# Reading a nanobody interface on a DUF6683 protein

The target is a DUF6683 family protein from Halomonas desiderata, and the sequence used may be a single domain of it. The site is mostly helical, with hydrophobic side chains set among polar and acidic ones. The binder is a 122-residue nanobody.

Target sequence: MASQFDELLRYNQMDPTDLADALTAYTVVMWLVANDRLDGQSDPARLKAVSEQIGPQFRAAPELRSLSPEQRAAEYERVAAMSLYGIAAYTAFEQKGDRSAKAELQAAAQESMQRVGWDLAALDITHRGFKPRR

Starting nanobody: QVQLQESGGGLVQAGDSLRLSCTTSGSVFRLLEVGWFRQAPGEEREFGASITASGRTNYADSVKGRFTISRDNAKNTVYLQMNSLKAEDTAVYYCAARFNISINGGGEYPYWGQGTQVTVSS

Here is the predicted structure of the unmutated complex.
Amino acid sequence: MASQFDELLRYNQMDPTDLADALTAYTVVMWLVANDRLDGQSDPARLKAVSEQIGPQFRAAPELRSLSPEQRAAEYERVAAMSLYGIAAYTAFEQKGDRSAKAELQAAAQESMQRVGWDLAALDITHRGFKPRR
Amino acid sequence: QVQLQESGGGLVQAGDSLRLSCTTSGSVFRLLEVGWFRQAPGEEREFGASITASGRTNYADSVKGRFTISRDNAKNTVYLQMNSLKAEDTAVYYCAARFNISINGGGEYPYWGQGTQVTVSS
Repeated sequence: MASQFDELLRYNQMDPTDLADALTAYTVVMWLVANDRLDGQSDPARLKAVSEQIGPQFRAAPELRSLSPEQRAAEYERVAAMSLYGIAAYTAFEQKGDRSAKAELQAAAQESMQRVGWDLAALDITHRGFKPRR
Repeated sequence: QVQLQESGGGLVQAGDSLRLSCTTSGSVFRLLEVGWFRQAPGEEREFGASITASGRTNYADSVKGRFTISRDNAKNTVYLQMNSLKAEDTAVYYCAARFNISINGGGEYPYWGQGTQVTVSS
């Protein structure tokens, strides 16, 4: 599971030893799931801008800076598992046309991010990162 | 690492059908978009068809209606069904793959097979 996520991060020129990059990728995946954009429908330049906006915020977060190496590894594994599950479930439900299951997944993605202060349905992506939707 | 292997090429007559397969070696198949490209002698490699991780398809105009791309996640395989083949379909056919999610990537296909020859005689 983590090795698949490592390859996804490397493909995206992100560092699989960097928890901030892992959290950044996870946040983008959840936004794409919640907004029905996972299947390549978003502008890559805008997603890069989001990554550049939020990566430093994760890296500077006191909660993350205080983690031990063991806690960082555990958090990385959790984030990898949740990201890969979101991708796999979304693509399977989309392939089957299971709109009900997809909607439940989307609601779960929204809820998980709201707990840490991100209202994914209220955010658009721009060439400067996330911005509030009107 | 993602490795791709094409199979199913060969010599056929105009009007015949042929099915190509692209099998991946690795656990990330469900995260991949796979495309088929082709290169005729003396020509540049050109896009033929692609299929996303969720199964959305895209076709070049030159093959639309004659070729069908599909995927079987249980077998880690993408197929290209080629019907009503013409002499101009003669080419080396390559499968290529990339992750369905591009955050910092350039959108290029980093993984390529070695190619399989399709020859259509008139």

Numbering runs sequentially along each chain, without an antibody scheme. All structures and binding effects here are computed; none is measured.

At the start, the nanobody's CDR1 lies against target Gln4, Leu84 and Ile87, and CDR2 meets target Asp39. CDR3 runs past target Tyr11 and Asn12 toward Val28 and Leu47. Every mutation is made in the nanobody, and each mutant is compared with the reference, the best design so far.

## 1. Position 105

What happens when Gly105 in CDR3 changes to Arg? The modelled interface improves, and this mutant becomes the reference.

The glycine only grazes target Asn12, whereas arginine packs against target Tyr11 and hydrogen-bonds to its backbone. Its long chain and polar tip plausibly suit both jobs. Binder Tyr111 also settles against Tyr11, while binder Gln1 loses its backbone hydrogen bond to target Glu7.

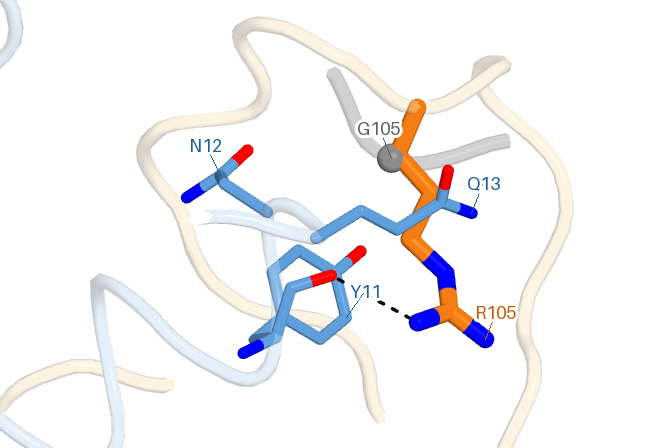
Gly105 to Arg near target Tyr11, Asn12 and Gln13, with the old side chain gray, the new one orange and target residues blue. The close-ups each come from a single predicted structure, whose polar contacts are dashed; the description keeps to bonds found in a majority of the models.

## 2. Positions 102, 103 and 104

How does CDR3 take Ser102 to Thr, Ile103 to Ser and Asn104 to Trp? The modelled interface deteriorates sharply, leaving no reliable binding pose.

Ser102 makes only glancing contacts, but Ile103 packs on target Asn12, Ala25 and Val28, and Asn104 hydrogen-bonds to target Asn12 and Ser51. Shrinking a hydrophobic anchor or crowding its polar neighbour could each do harm, and this mutant cannot separate them.

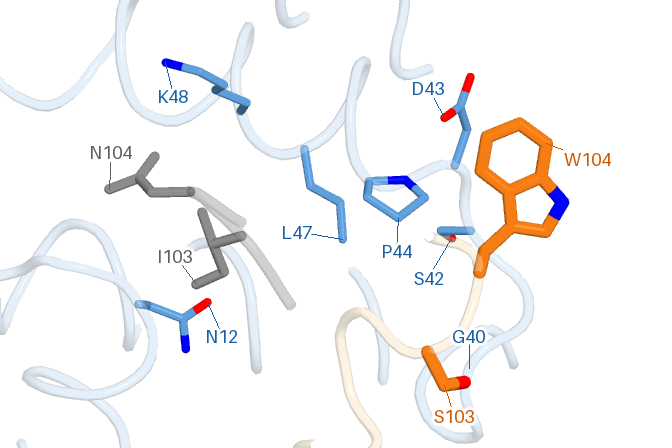
Asn104 to Trp and Ile103 to Ser, overlaid on the reference pose near target Asn12, Pro44, Leu47 and Lys48.

## 3. Positions 28, 54 and 107

What follows from Val28 to Thr, Ser54 to Asp and Gly107 to Pro, one in each CDR? A large deterioration of the modelled interface follows, and the nanobody cannot be placed with confidence.

In the reference, Val28 rests on target Gln4 and Glu7, Gly107 brushes target Pro44, and Ser54 hydrogen-bonds to target Asp39 beside Glu94. An aspartate near those acids may be repelled, though a more polar position 28 or a proline-stiffened loop could also matter.

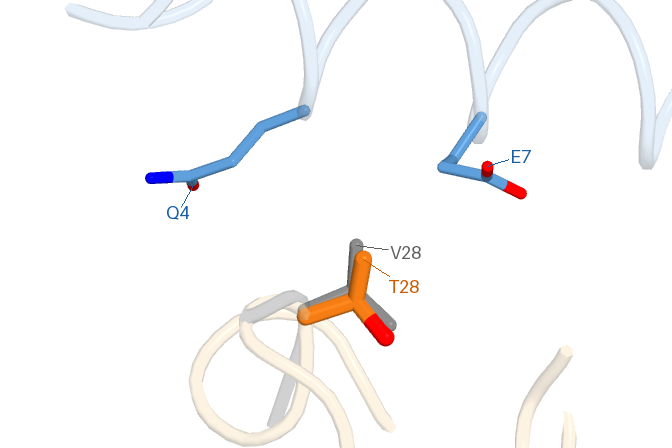
Val28 to Thr, overlaid on the reference pose beside target Gln4 and Glu7.

## 4. Positions 54 and 101

Now consider Ser54 to Val in CDR2 with Ile101 to Ala in CDR3: what results? The modelled interface deteriorates severely, with no dependable pose.

Valine lacks the hydroxyl that serine offers target Asp39. Alanine is probably too short to cover target Leu32, Leu38 and Ile87 as Ile101 does. Either loss might be responsible.

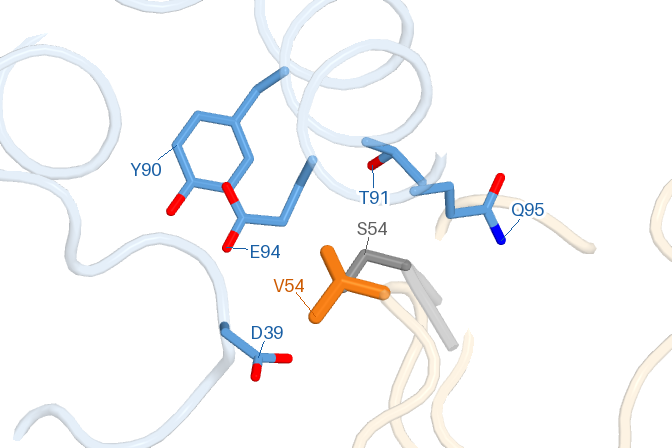
Ser54 to Val among target Asp39, Tyr90, Thr91, Glu94 and Gln95.

## 5. Position 99

What does Phe99 to His do in CDR3? The modelled interface deteriorates.

Phenylalanine packs against target Glu7, Leu8 and Tyr11. Histidine keeps Leu8 and Tyr11 but lets go of Glu7, although binder Ser54 gains a backbone hydrogen bond to target Asp39. In this setting, the smaller, more polar ring seems to cover the helix less well.

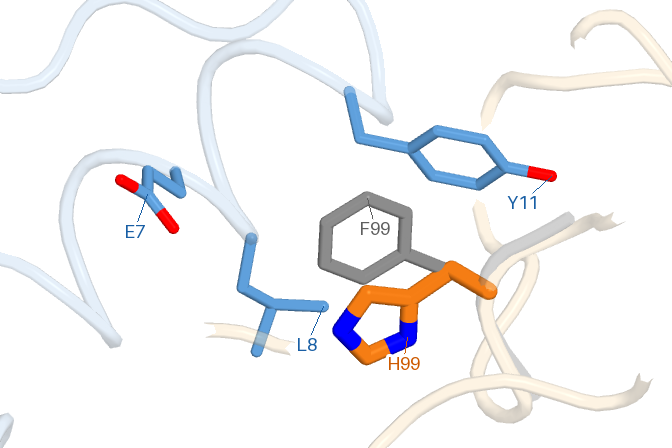
Phe99 to His beside target Glu7, Leu8 and Tyr11.

## 6. Position 98

And a charge reversal, Arg98 to Glu, at the base of CDR3? Here the modelled interface deteriorates, so Arg98 stays.

Arginine makes little contact with target Tyr11, while glutamate packs on it and forms a hydrogen bond. Binder Arg105 also gains packing on target Asn12 and Gln13. These gains do not explain the result, though added negative charge may be unwelcome at a site with several acids.

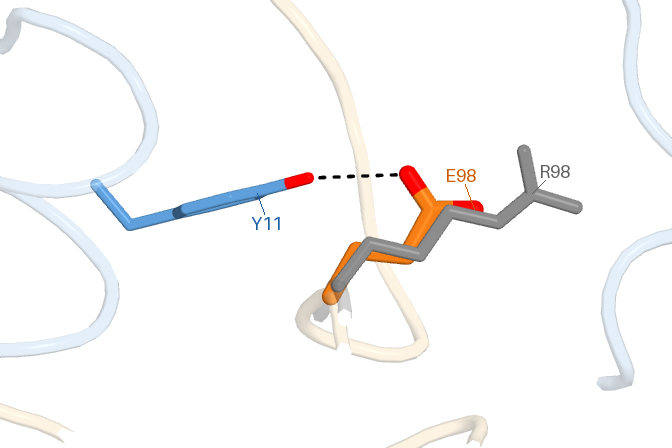
Arg98 to Glu next to target Tyr11.

## 7. Positions 27, 56 and 98

Where do Ser27 to Trp in CDR1, Arg56 to Ser in CDR2 and Arg98 to Trp in CDR3 lead? The modelled interface deteriorates greatly, and no convincing pose emerges.

Ser27 lightly touches target Ser3 and Gln4, and Arg98 just reaches target Tyr11, so bulky rings may not fit there. Serine also cannot reproduce the salt bridge from Arg56 to target Asp39. The individual effects remain unknown.

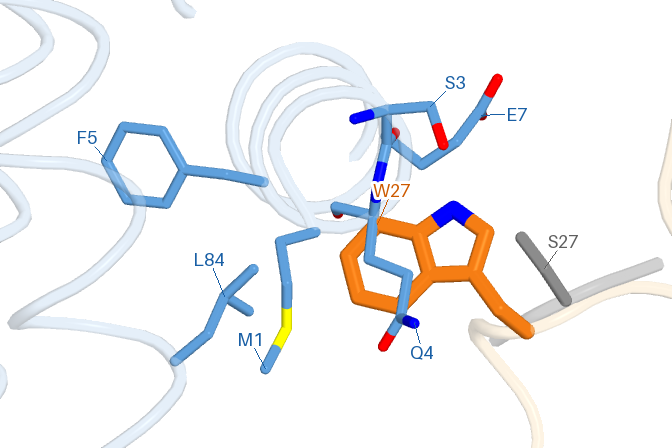
Ser27 to Trp, overlaid on the reference pose near target Ser3, Gln4 and Glu7.

## 8. Positions 52, 56 and 103

What of Thr52 to Asn and Arg56 to Tyr in CDR2, with Ile103 to Val in CDR3? The deterioration in the modelled interface is large, and the pose becomes uncertain.

The reference holds target Asp39 through a hydrogen bond from Thr52 and the Arg56 salt bridge. This mutant reshapes one partner and neutralizes the other, while shortening the side chain that reaches target Ala25 and Val28. Both regions may suffer.

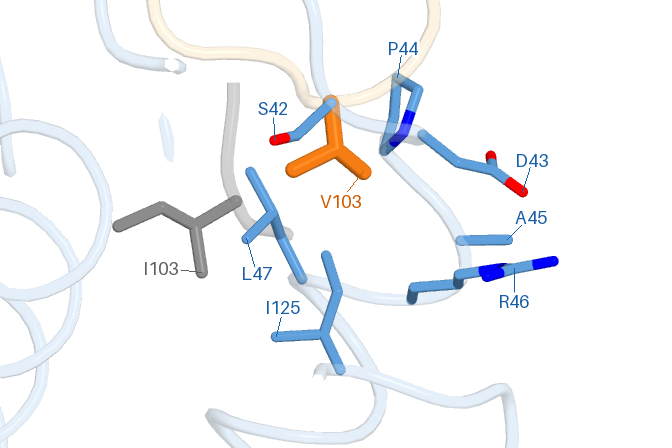
Ile103 to Val, overlaid on the reference pose near target Pro44, Ala45, Arg46 and Leu47.

## 9. Positions 27 and 107

How does the design respond to Ser27 to Asn in CDR1 and Gly107 to Ala in CDR3? The modelled interface improves, and both mutations join Arg105 in the reference.

Where serine barely reaches, the longer Asn27 hydrogen-bonds to target Ser3 and packs on Gln4, although binder Val28 loses its Gln4 packing. Ala107 gives up glycine's faint touch on target Pro44 and has no lasting contact. The amide is the visible gain, but alanine might help by restraining the loop.

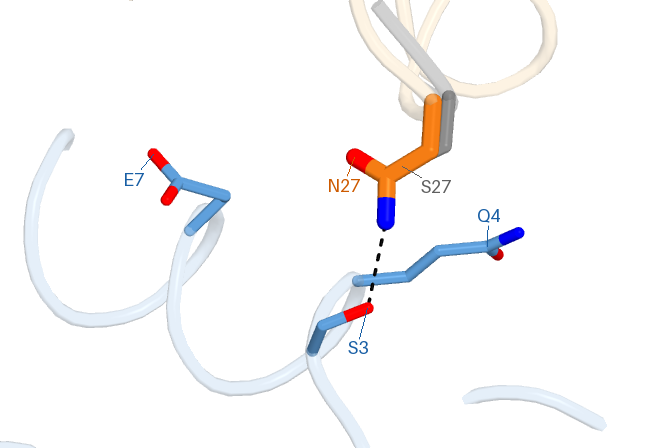
Ser27 to Asn beside target Ser3, Gln4 and Glu7.

## 10. Positions 101 and 103

What comes of two isomer swaps in CDR3, Ile101 to Leu and Ile103 to Leu? The modelled interface deteriorates sharply.

Position 101 trades target Leu38 and Ile87 for Leu8. Position 103 loses target Leu47 but keeps Met14, Ala25 and Val28. The backbone hydrogen bonds to target Asn12 and Lys48 survive. Leucine branches one carbon farther out than isoleucine, so shape may matter here beyond hydrophobicity.

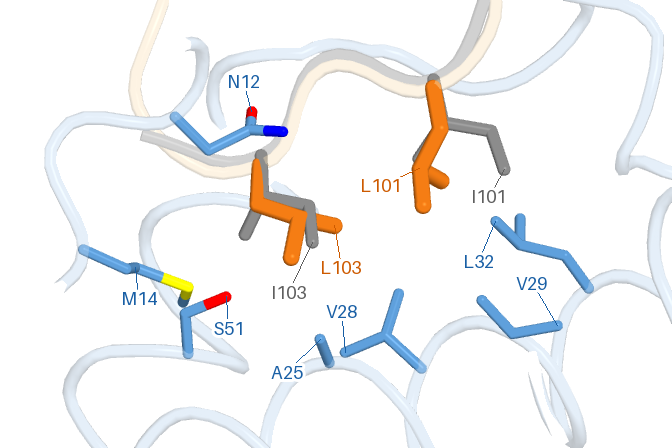
Ile101 to Leu and Ile103 to Leu near target Asn12, Met14, Ala25, Val28 and Leu32.

## 11. Positions 54 and 99

What is the effect of Ser54 to Asn in CDR2 with Phe99 to Ile in CDR3? The modelled interface deteriorates heavily, without a trustworthy pose.

Ser54 fits against target Asp39, Thr91 and Glu94, where an amide may be too large. Isoleucine removes the flat ring that lies on target Glu7, Leu8 and Tyr11. Neither mutation can be singled out.

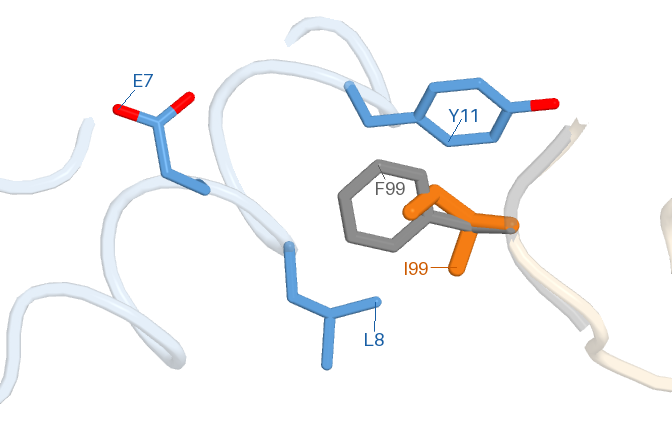
Phe99 to Ile, overlaid on the reference pose beside target Glu7, Leu8 and Tyr11.

## 12. Positions 27 and 103

Suppose Asn27 goes back to Ser while Ile103 changes to Leu: what then? The modelled interface shows a large deterioration.

Ser27 still packs on target Gln4 but loses the hydrogen bond to Ser3. Leu103 again drops target Leu47 while keeping its other contacts. These modest changes do not fully explain the size of the effect, but Leu103 is shared with mutant 10, which casts suspicion on it.

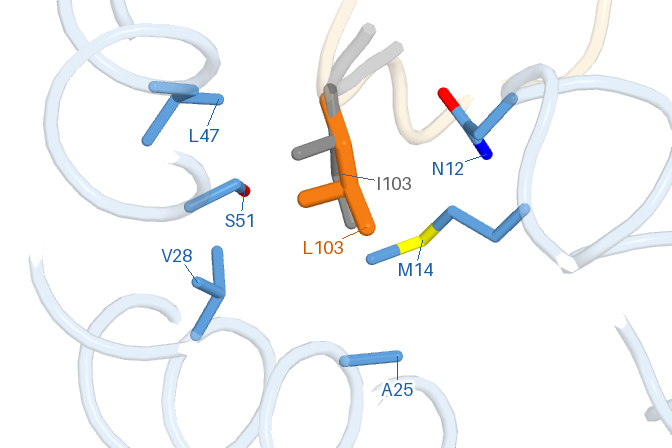
Ile103 to Leu among target Asn12, Met14, Ala25, Val28 and Leu47.

## 13. Positions 54, 104 and 111

How do Ser54 to Thr in CDR2, with Asn104 to Ser and Tyr111 to Glu in CDR3, fare? The modelled interface deteriorates greatly.

Thr54 keeps the hydrogen bond to target Asp39 and adds packing on Asp39 and Tyr90. Ser104 preserves the links to target Asn12. Glu111, however, abandons the tyrosine's packing on target Tyr11 and brings negative charge toward target Glu7. That is the likeliest cause, though it is not tested alone.

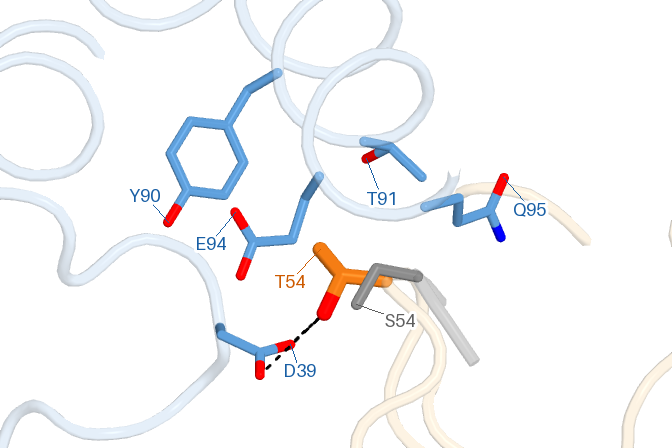
Ser54 to Thr among target Asp39, Tyr90, Thr91, Glu94 and Gln95.

## 14. Positions 100 and 102

What do Asn100 to Leu and Ser102 to Val do to CDR3? The modelled interface is about the same, and the reference stands.

Leu100 exchanges a hydrogen bond to target Asp39 for packing on Leu38 and Ile87. Val102 firms up a faint contact with target Pro44, and binder Ile101 gains target Leu8 and Leu32. Meanwhile, binder Arg56 loses its salt bridge to Asp39, and binder Asn104 loses a backbone hydrogen bond to target Asn12. Hydrophobic gains and polar losses appear to cancel.

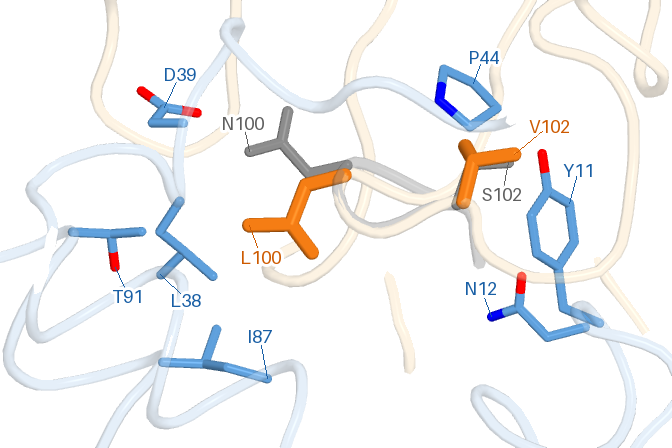
Asn100 to Leu and Ser102 to Val near target Leu38, Asp39, Pro44 and Ile87.

## 15. Positions 99, 100 and 110

What happens with Phe99 to His, Asn100 to Ile and Pro110 to Gly, all in CDR3? The modelled interface improves, and all three enter the reference.

His99 keeps target Leu8 and Tyr11, losing Glu7 and a backbone hydrogen bond to Tyr11. Ile100 leaves target Asp39 to pack on Leu38 and Ile87. Gly110 replaces proline's packing on Tyr11 with a backbone hydrogen bond, perhaps helped by its flexibility. Binder Val2, Val28 and Ala53 gain contacts with target Glu7, Gln4 and Asp39, respectively.

His99 alone is unfavorable in mutant 5, so either its companions outweigh it or its effect depends on context.

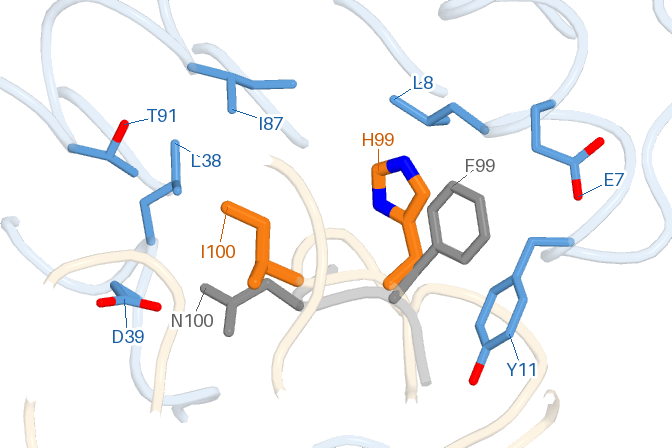
Phe99 to His and Asn100 to Ile near target Leu8, Tyr11, Leu38, Asp39 and Ile87.

## What this target wants

Mutant 15 is the best design overall, carrying Asn27, His99, Ile100, Arg105, Ala107 and Gly110. Its modelled interface is greatly improved over the start and is predicted with confidence.

Final nanobody: QVQLQESGGGLVQAGDSLRLSCTTSGNVFRLLEVGWFRQAPGEEREFGASITASGRTNYADSVKGRFTISRDNAKNTVYLQMNSLKAEDTAVYYCAARHIISINRGAEYGYWGQGTQVTVSS

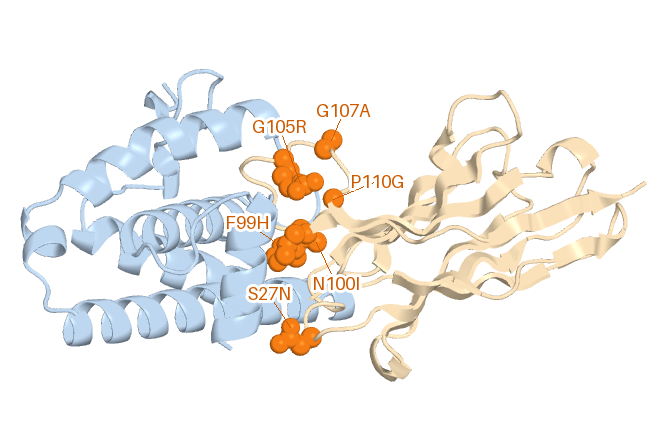
The final complex, with the target pale blue, the nanobody pale orange and side chains that differ from the start as orange spheres.

The predictions favor a hydrophobic centre in CDR3. Binder Ile100 and Ile101 cover target Leu38 and Ile87, while binder Ile103 meets target Met14, Ala25 and Val28. Backbone hydrogen bonds from positions 101, 103 and 104 hold target Asn12. Around target Tyr11, the favored arrangement has rings at binder positions 99 and 111, a long arginine at 105 and glycine at 110.

Polar contacts flank this centre. Target Asp39 is met by the small hydroxyl side chains of binder Thr52 and Ser54 and by the positive charge of Arg56. Target Ser3 and Gln4 suit the amide of binder Asn27.

The predictions argue against adding acids at binder positions 54, 98 or 111, enlarging Ser54, removing Arg56, or replacing Ile101 or Ile103, even with leucine. Of these, only Glu98 is tested alone, so the other cautions rest on combinations.